Client: Which surface does this minibinder cover? The target is a DUF4332 domain-containing protein from Synechococcus sp. RSCCF101, possibly just one domain of it.

Target: MPRLPPTYRHEQEVLEAAGIRSWSRLAALADRDLDRLSAAGLATAARLRRLRGQARMMAETGLPHEVAALLLHAGIPDAASLAAARPQDLVTQVGRLRRRLFRGAGGTPDLQQARSWIAAAHSGRIRSQSRPPN

Starting binder: MRRRRHRTPRGRRRLVRRLIRLAEKYVGREAAEYARELLENPAYDDAIVAEAVLQAIILAYGGVSDEIEEALEMFDDMFN

Modelled complex:
């Protein structure tokens, strides 16, 4: 698992100590697992749930963590919300976030990329297997 | 005993507004104005706004100062 932002510094320490070193492992944790990981007070259950939400977005869409975190901060917390988004609105929302809050850091998606993100949320890889031609 | 109100919705909103003032200092006026717009948008809860603002502050500063560390601890206390 790559280095998390400093906002998650304690969560990263606790997850690593528990042997949770991949996004797929984090995505699979139940609420009781997060409660157990936060019991000593170093990591918080709320932040662990937010990280798990990002991991679940990644698992459902195949998008990288940087995109999942960006979408969360743009008001799109899960794959269902991403699937319901309009491409133009997504470009506008992410563009405003990057330009105004992050002073332009990182890229802004173009319309084609926004459509690709939305398609990933529809689980298009699974639905594209609709018919064998035999 | 009456000092444990910081986890109320009113206390959470006040913390986010304090973080937004900190963003004006570290990031700039436009960032603070945008964060206020997000805070009034029903699509955003206060925890999401607070997290985004904190990450923008850390990015602009290039690390975690003592003041930023205090803000992170306040965020933990309020939204845990």
């Amino acid at each position: 698992m790559p280095r998390l932002p400093p906002t998650y510094r304690h969560e990263q320490e606790v997850l690593e100590a528990a042997g949770i070193r991949s996004w797929s492992r984090l995505a699979a944790l139940a609420d009781r697992d997060l409660d157990r990981l936060s019991a000593a007070g170093l990591a918080t259950a709320a932040r662990l749930r937010r990280l798990r939400g990002q991991a679940r977005m990644m698992a459902e869409t195949g998008l990288p963590h940087e995109v999942a975190a960006l979408l969360l901060h743009a008001g799109i917390p899960d794959a269902a919300s991403l699937a319901a988004a309009r491409p133009q609105d997504l470009v506008t929302q992410v563009g405003r976030l990057r330009r105004r809050l992050f002073r332009g850091a990182g890229g802004t998606p173009d319309l084609q990329q926004a459509r690709s993100w939305i398609a990933a949320a529809h689980s298009g890889r699974i639905r594209s297997q609709s018919r064998p031609p035999n | 005993m009456r000092r444990r109100r910081h986890r109320t919705p009113r206390g959470r909103r006040r913390l986010v507004r304090r973080l937004i003032r900190l963003a004006e200092k570290y990031v700039g006026r436009e960032a603070a104005e945008y964060a206020r717009e997000l805070l009034e948008n029903p699509a955003y809860d206060d925890a999401i706004v607070a997290e985004a603002v904190l990450q923008a502050i850390i990015l602009a500063y290039g690390g975690v100062s003592d003041e930023i560390e205090e803000a992170l601890e306040m965020f933990d206390d309020m939204f845990n």

Consultant: It covers the target's loop from Pro5 to Tyr8, helical residues Arg47, Arg50 and His73, and the stretch from Arg96 to Arg103. All structures and binding effects here are predicted from modelled interfaces, not measured.

Client: Each trial is compared with the template, the best design so far. In binder helix 3, Glu51 hydrogen-bonds to target Tyr8 and forms a salt bridge with Arg50. True or false: E51F and the template bind about equally?

Consultant: False; predicted binding is far worse, with no reliable pose. Phenylalanine can make neither polar interaction, a likely cause.

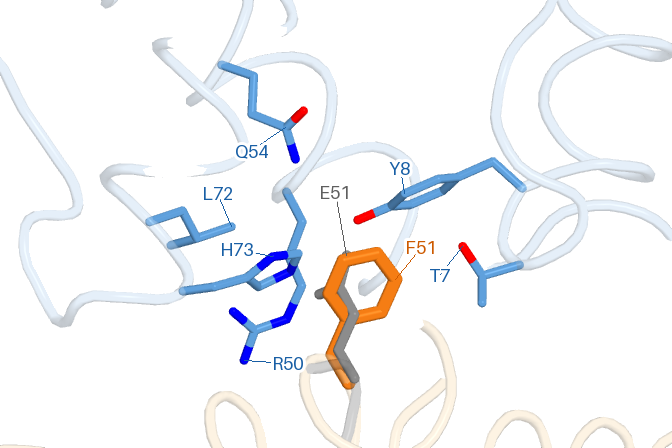
E51F overlaid on the template's pose near target Tyr8 and Arg50, with the old side chain gray, the new orange and target residues blue. Throughout, dashed lines are the polar contacts of just the one model drawn; only those that persist from model to model count as bonds in the text.

Client: Glu37, in binder helix 2, pairs with target Arg100. What is E37Q/E51Q likely to do to binding?

Consultant: Likely diminish it greatly, and no dependable pose emerges. Glutamine keeps roughly the shape without the charge, suggesting that charge matters, though the two effects are entangled.

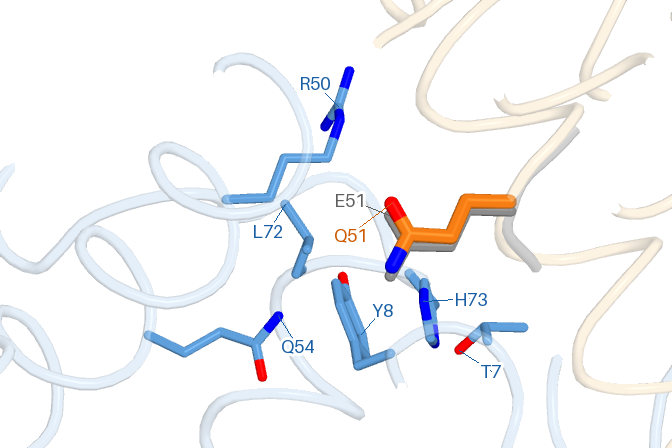
E51Q overlaid on the template's pose near target Tyr8, Arg50 and His73.

Client: Binder Ala60, in helix 3, only grazes target Arg103. Would A60D be a gain or a loss?

Consultant: Neither, by prediction. Asp60 bridges to Arg103, but binder Tyr44 loses its hydrogen bond to target Gly75 and binder Leu59 slips off Phe102, perhaps cancelling the benefit. The template stays.

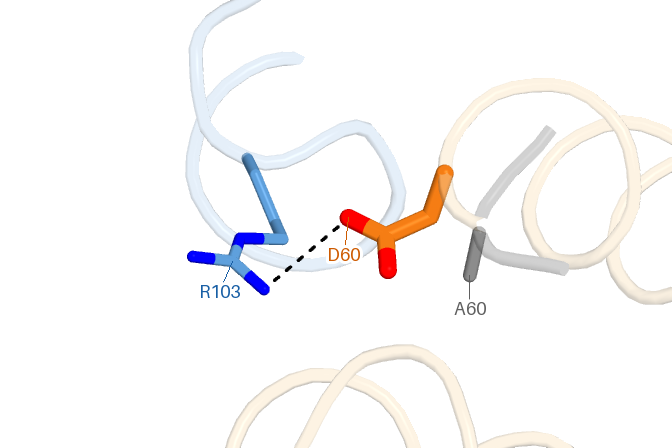
A60D beside target Arg103.

Client: Binder Ile48, in helix 3, brushes target Arg50, Leu72 and His73. What is the expected outcome of I48E?

Consultant: Likely impaired binding. Glu48 only skims Arg50 and forms no salt bridge, so it probably trades away nonpolar surface for nothing.

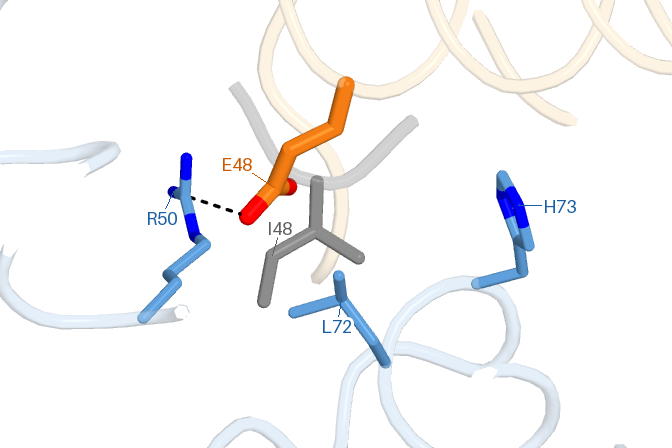
I48E with target Arg50, Leu72 and His73.

Client: Further along that helix, Ile58 rests on target Pro6. Does I58L damage binding?

Consultant: It does; modelled binding suffers. Leu58 leaves Pro6 and just reaches Thr7, although binder Gln55 gains contact with His73 and Phe102. Isoleucine's branching near the backbone may fit the proline better.

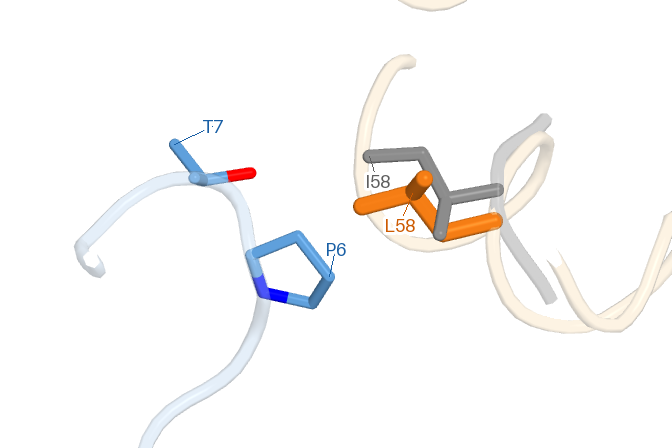
I58L with target Pro6 and Thr7.

Client: Binder Leu59 lies against target Phe102, and Val64, in a binder loop, grazes Pro6. My claim is that L59I/V64A binds about as well as the template.

Consultant: False; it is predicted to bind worse. Ile59 still meets Phe102, but Ala64 has no lasting contact, and binder Tyr44 loses its bond to Gly75. Either replacement could be responsible.

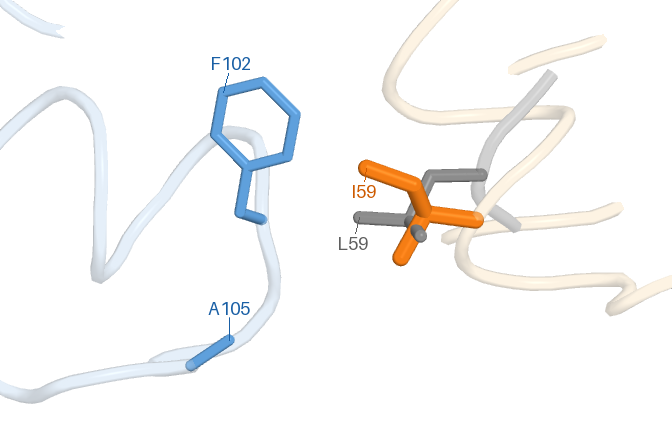
L59I with target Phe102 and Ala105.

Client: Ala56, in binder helix 3, nestles against target Leu101 and Phe102. What would A56E probably do?

Consultant: Sharply reduce predicted binding, leaving no trustworthy pose. A longer, charged side chain probably cannot fit against this hydrophobic pair.

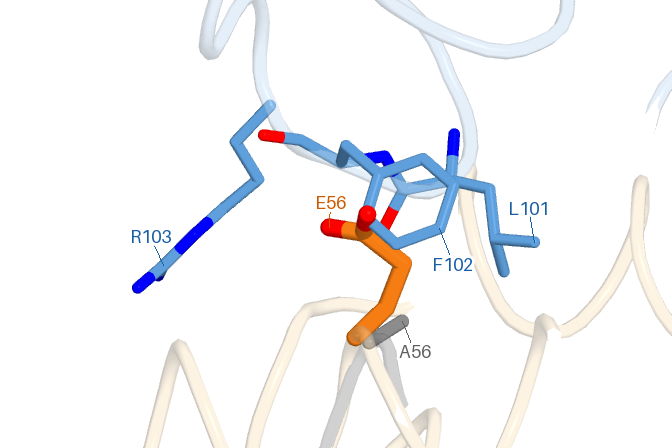
A56E overlaid on the template's pose near target Leu101, Phe102 and Arg103.

Client: Binder Glu51 holds Tyr8 and Arg50, while the terminal Asn80 touches target Thr44. Is E51R/N80T a gain or a loss?

Consultant: A large predicted loss, with the pose uncertain. Arginine could repel Arg50. Although N80T may contribute, every variant lacking the acid at 51 has fared much worse.

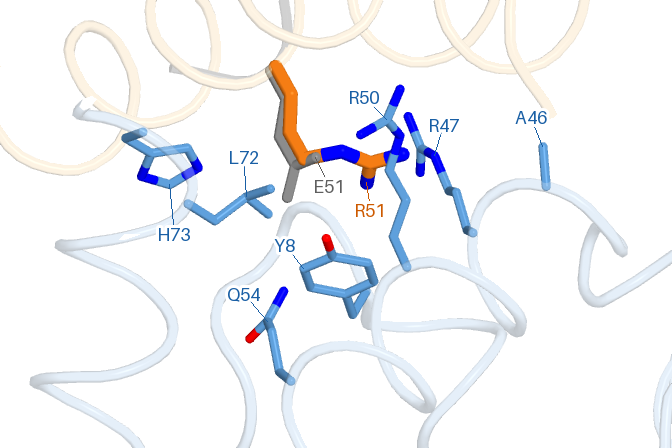
E51R overlaid on the template's pose near target Tyr8, Arg47 and Arg50.

Client: Return to binder Glu37 and its salt bridge with Arg100. What do you expect from E37Q alone?

Consultant: Likely weaker binding, as Gln37 hardly reaches Arg100. The charge appears useful, and the steeper fall with E37Q/E51Q suggests that E51Q added harm of its own.

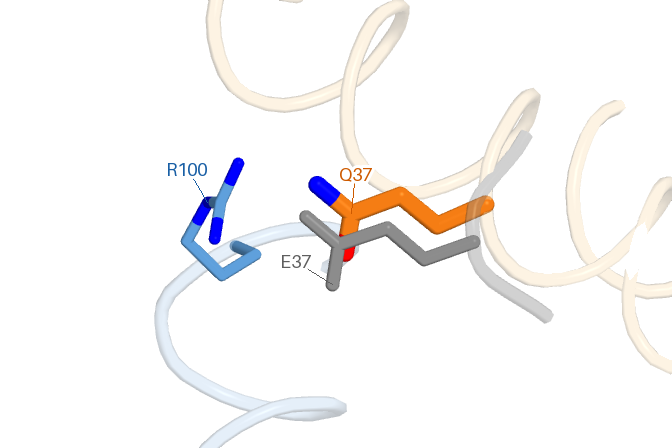
E37Q beside target Arg100.

Client: Ala47, in binder helix 3, makes glancing contact with target Arg50. Assess whether A47E hurts binding.

Consultant: It doesn't; predicted binding improves. Glu47 lies along Arg50 and forms a salt bridge, which apparently outweighs binder Tyr44 losing Gly75. This becomes the template.

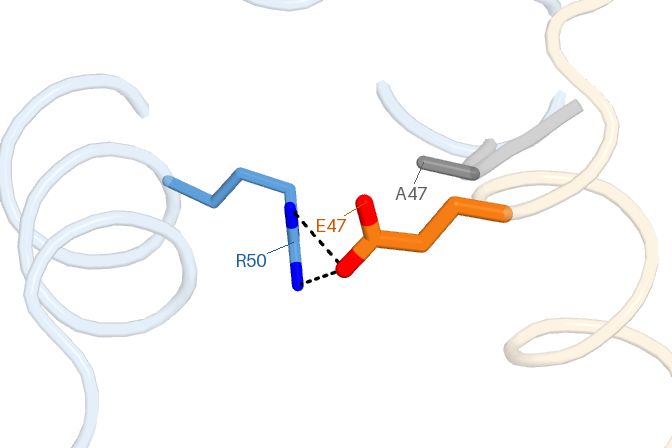
A47E beside target Arg50.

Client: In this template, binder Leu59 only brushes target Phe102. True or false: L59K leaves binding about equal?

Consultant: False; computed binding is better, and Lys59 is carried forward. It merely grazes Phe102 and Ala105, so its own contacts don't explain the gain. Binder Glu51 does acquire a hydrogen bond to target His73.

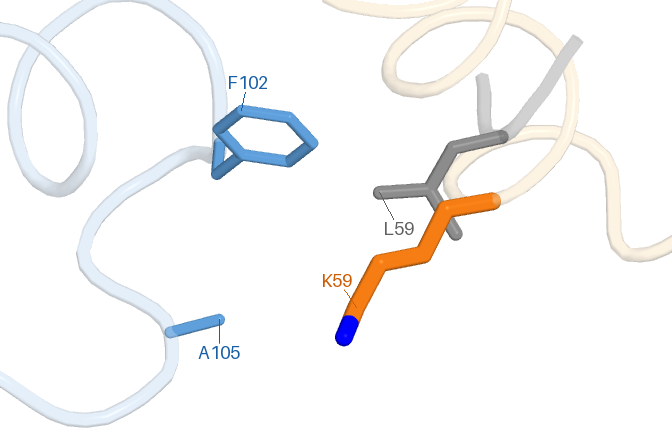
L59K with target Phe102 and Ala105.

Client: Leu54, in binder helix 3, sits on target Thr7, and binder Asn80 on Thr44. What is the likely effect of L54Q/N80A?

Consultant: Likely diminished binding. Gln54 keeps only faint contact with Thr7, and Ala80 has no steady partner. Binder Glu47 also loses a bridge to target Arg47, while some contacts form elsewhere. Reduced packing is a plausible cause, but neither replacement can be singled out.

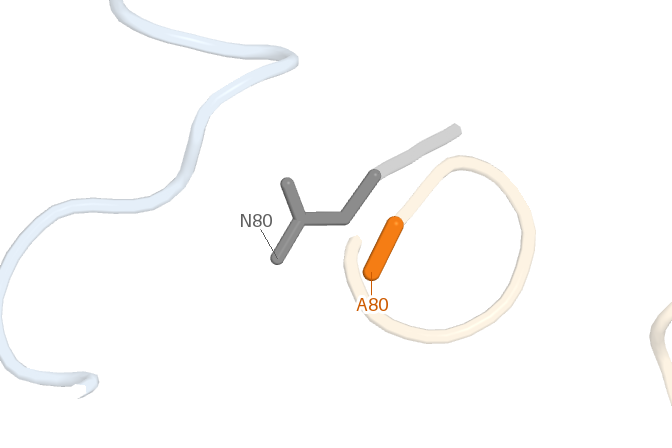
N80A, with the old binder overlaid on the new pose and no target residue near enough to draw.

Client: Binder Glu47 pairs with both target Arg47 and Arg50. Would E47L be a gain or a loss?

Consultant: A large loss in the predictions. Leucine still lies against Arg50, but both salt bridges go, as does the bond from binder Glu51 to His73. Packing alone seems insufficient here.

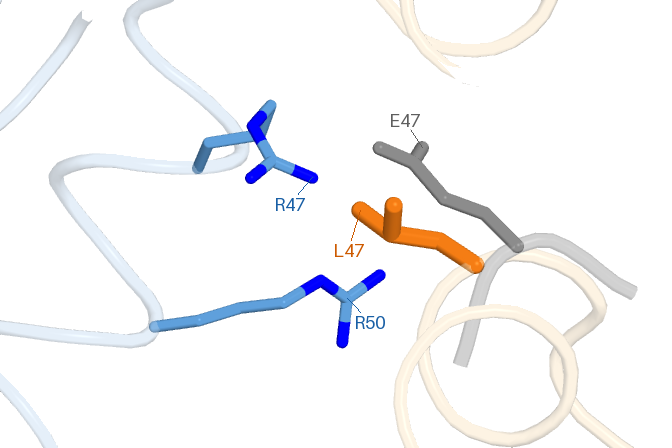
E47L with target Arg47 and Arg50.

Client: Binder Ile48 now presses against target Arg50 and His73. Report the expected outcome of I48T.

Consultant: Likely impaired relative to the template. Thr48 hydrogen-bonds to Arg50 but gives up that packing, and other contacts reshuffle. Together with I48E, this suggests a preference for nonpolar bulk.

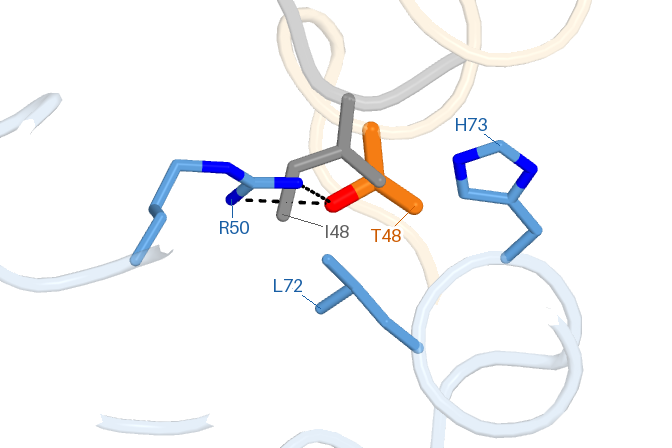
I48T with target Arg50, Leu72 and His73.

Client: Binder Ala52 touches target His73. Asp76, in binder helix 4, bridges to target Arg9 and Arg47 and hydrogen-bonds to His10. Does A52V/D76E damage binding?

Consultant: No; binding is predicted to improve, and both enter the template. Val52 reaches Leu101 and Phe102 as well as His73, perhaps filling spare room. Glu76 drops Arg47, keeps its other bonds and leans on His10. Binder Glu33 and Glu37 gain bridges to Arg100 and Arg96, respectively, while Glu51 loses its bridge to Arg50. The credit cannot be divided.

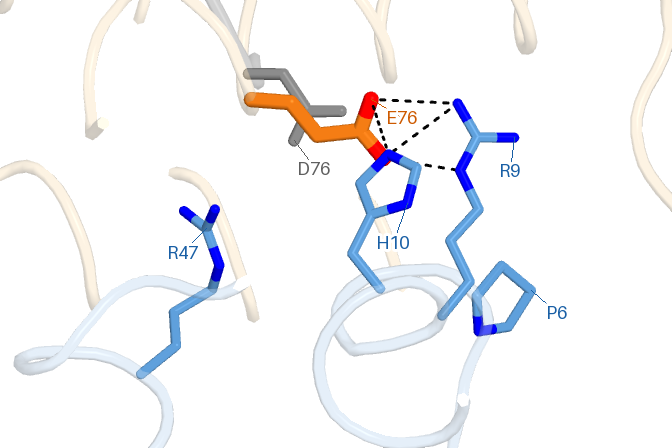
D76E with target Arg9, His10 and Arg47.

Client: Ile20, in binder helix 1, has no steady target contact, while Glu76 holds Arg9 and His10. I claim I20L/E76H binds about like the template.

Consultant: False; modelled binding is better, and both are kept. Leu20 stays off the interface. His76 gives up the salt bridge but fits against Thr7, Arg9 and His10, hydrogen-bonding to the Thr7 backbone. Binder Glu51 regains its Arg50 bridge, while Tyr44 loses contacts. The ring's fit may help, though Leu20 could act through the binder's fold.

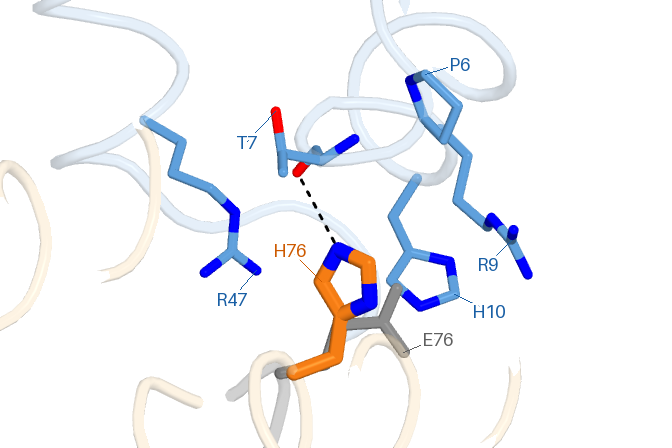
E76H with target Thr7, Arg9 and His10.

Client: Binder Glu47 bridges to target Arg47 and Arg50 and lies along the latter. Phe75, in binder helix 4, rests on Thr7. What is E47D/F75W likely to do?

Consultant: Likely weaken binding. The shorter Asp47 keeps both bridges but loses the packing. Trp75 adds contact with target Arg47, yet binder Glu51 and Leu54 come off Thr7, and binder Leu72 off Pro6. The larger ring may displace its neighbors, but either replacement could be the cause.

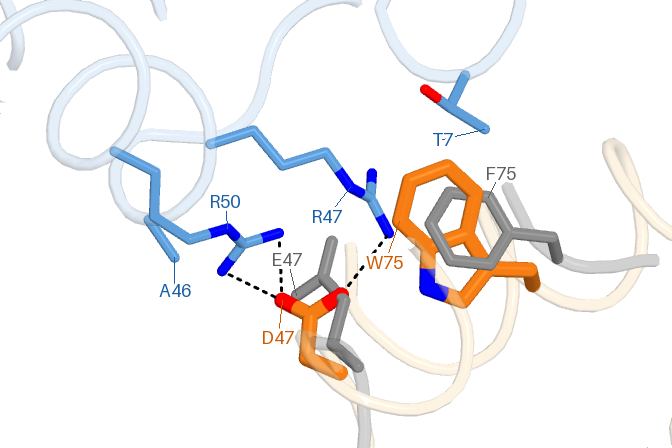
E47D/F75W with target Thr7, Arg47 and Arg50.

Client: Which design is best overall, and what does this target want?

Consultant: The template carrying I20L/A47E/A52V/L59K/D76H, predicted to bind far better than the start, with a confidently modelled interface.

Final binder: MRRRRHRTPRGRRRLVRRLLRLAEKYVGREAAEYARELLENPAYDDEIVAEVVLQAIIKAYGGVSDEIEEALEMFHDMFN

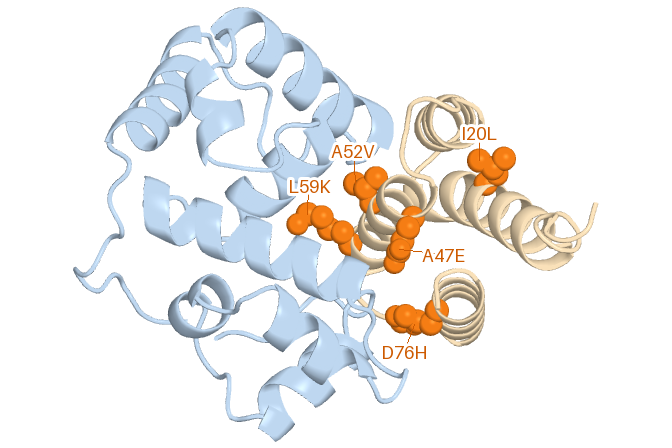
The final complex, with the target pale blue, the binder pale orange and side chains that differ from the start as orange spheres.

Consultant: The predictions favor acids facing the target's arginines: binder Glu47 at Arg47 and Arg50, Glu51 at Arg50, Tyr8 and His73, and Glu37 at Arg100.

They also favor closely fitted nonpolar side chains: binder Ile48 against Arg50, Ile58 on Pro6, and Ala56 on Leu101 and Phe102. Lysine at binder position 59 helps for unclear reasons. Val52 and His76 suit the modelled interface, though each arrived with another replacement. Binder Tyr34, spanning target Arg96 to Leu101, is never varied.

They argue against removing those acids, putting glutamate at binder position 56 or making position 48 polar. An extra salt bridge or hydrogen bond is no guarantee of better predicted binding when packing is lost along the way.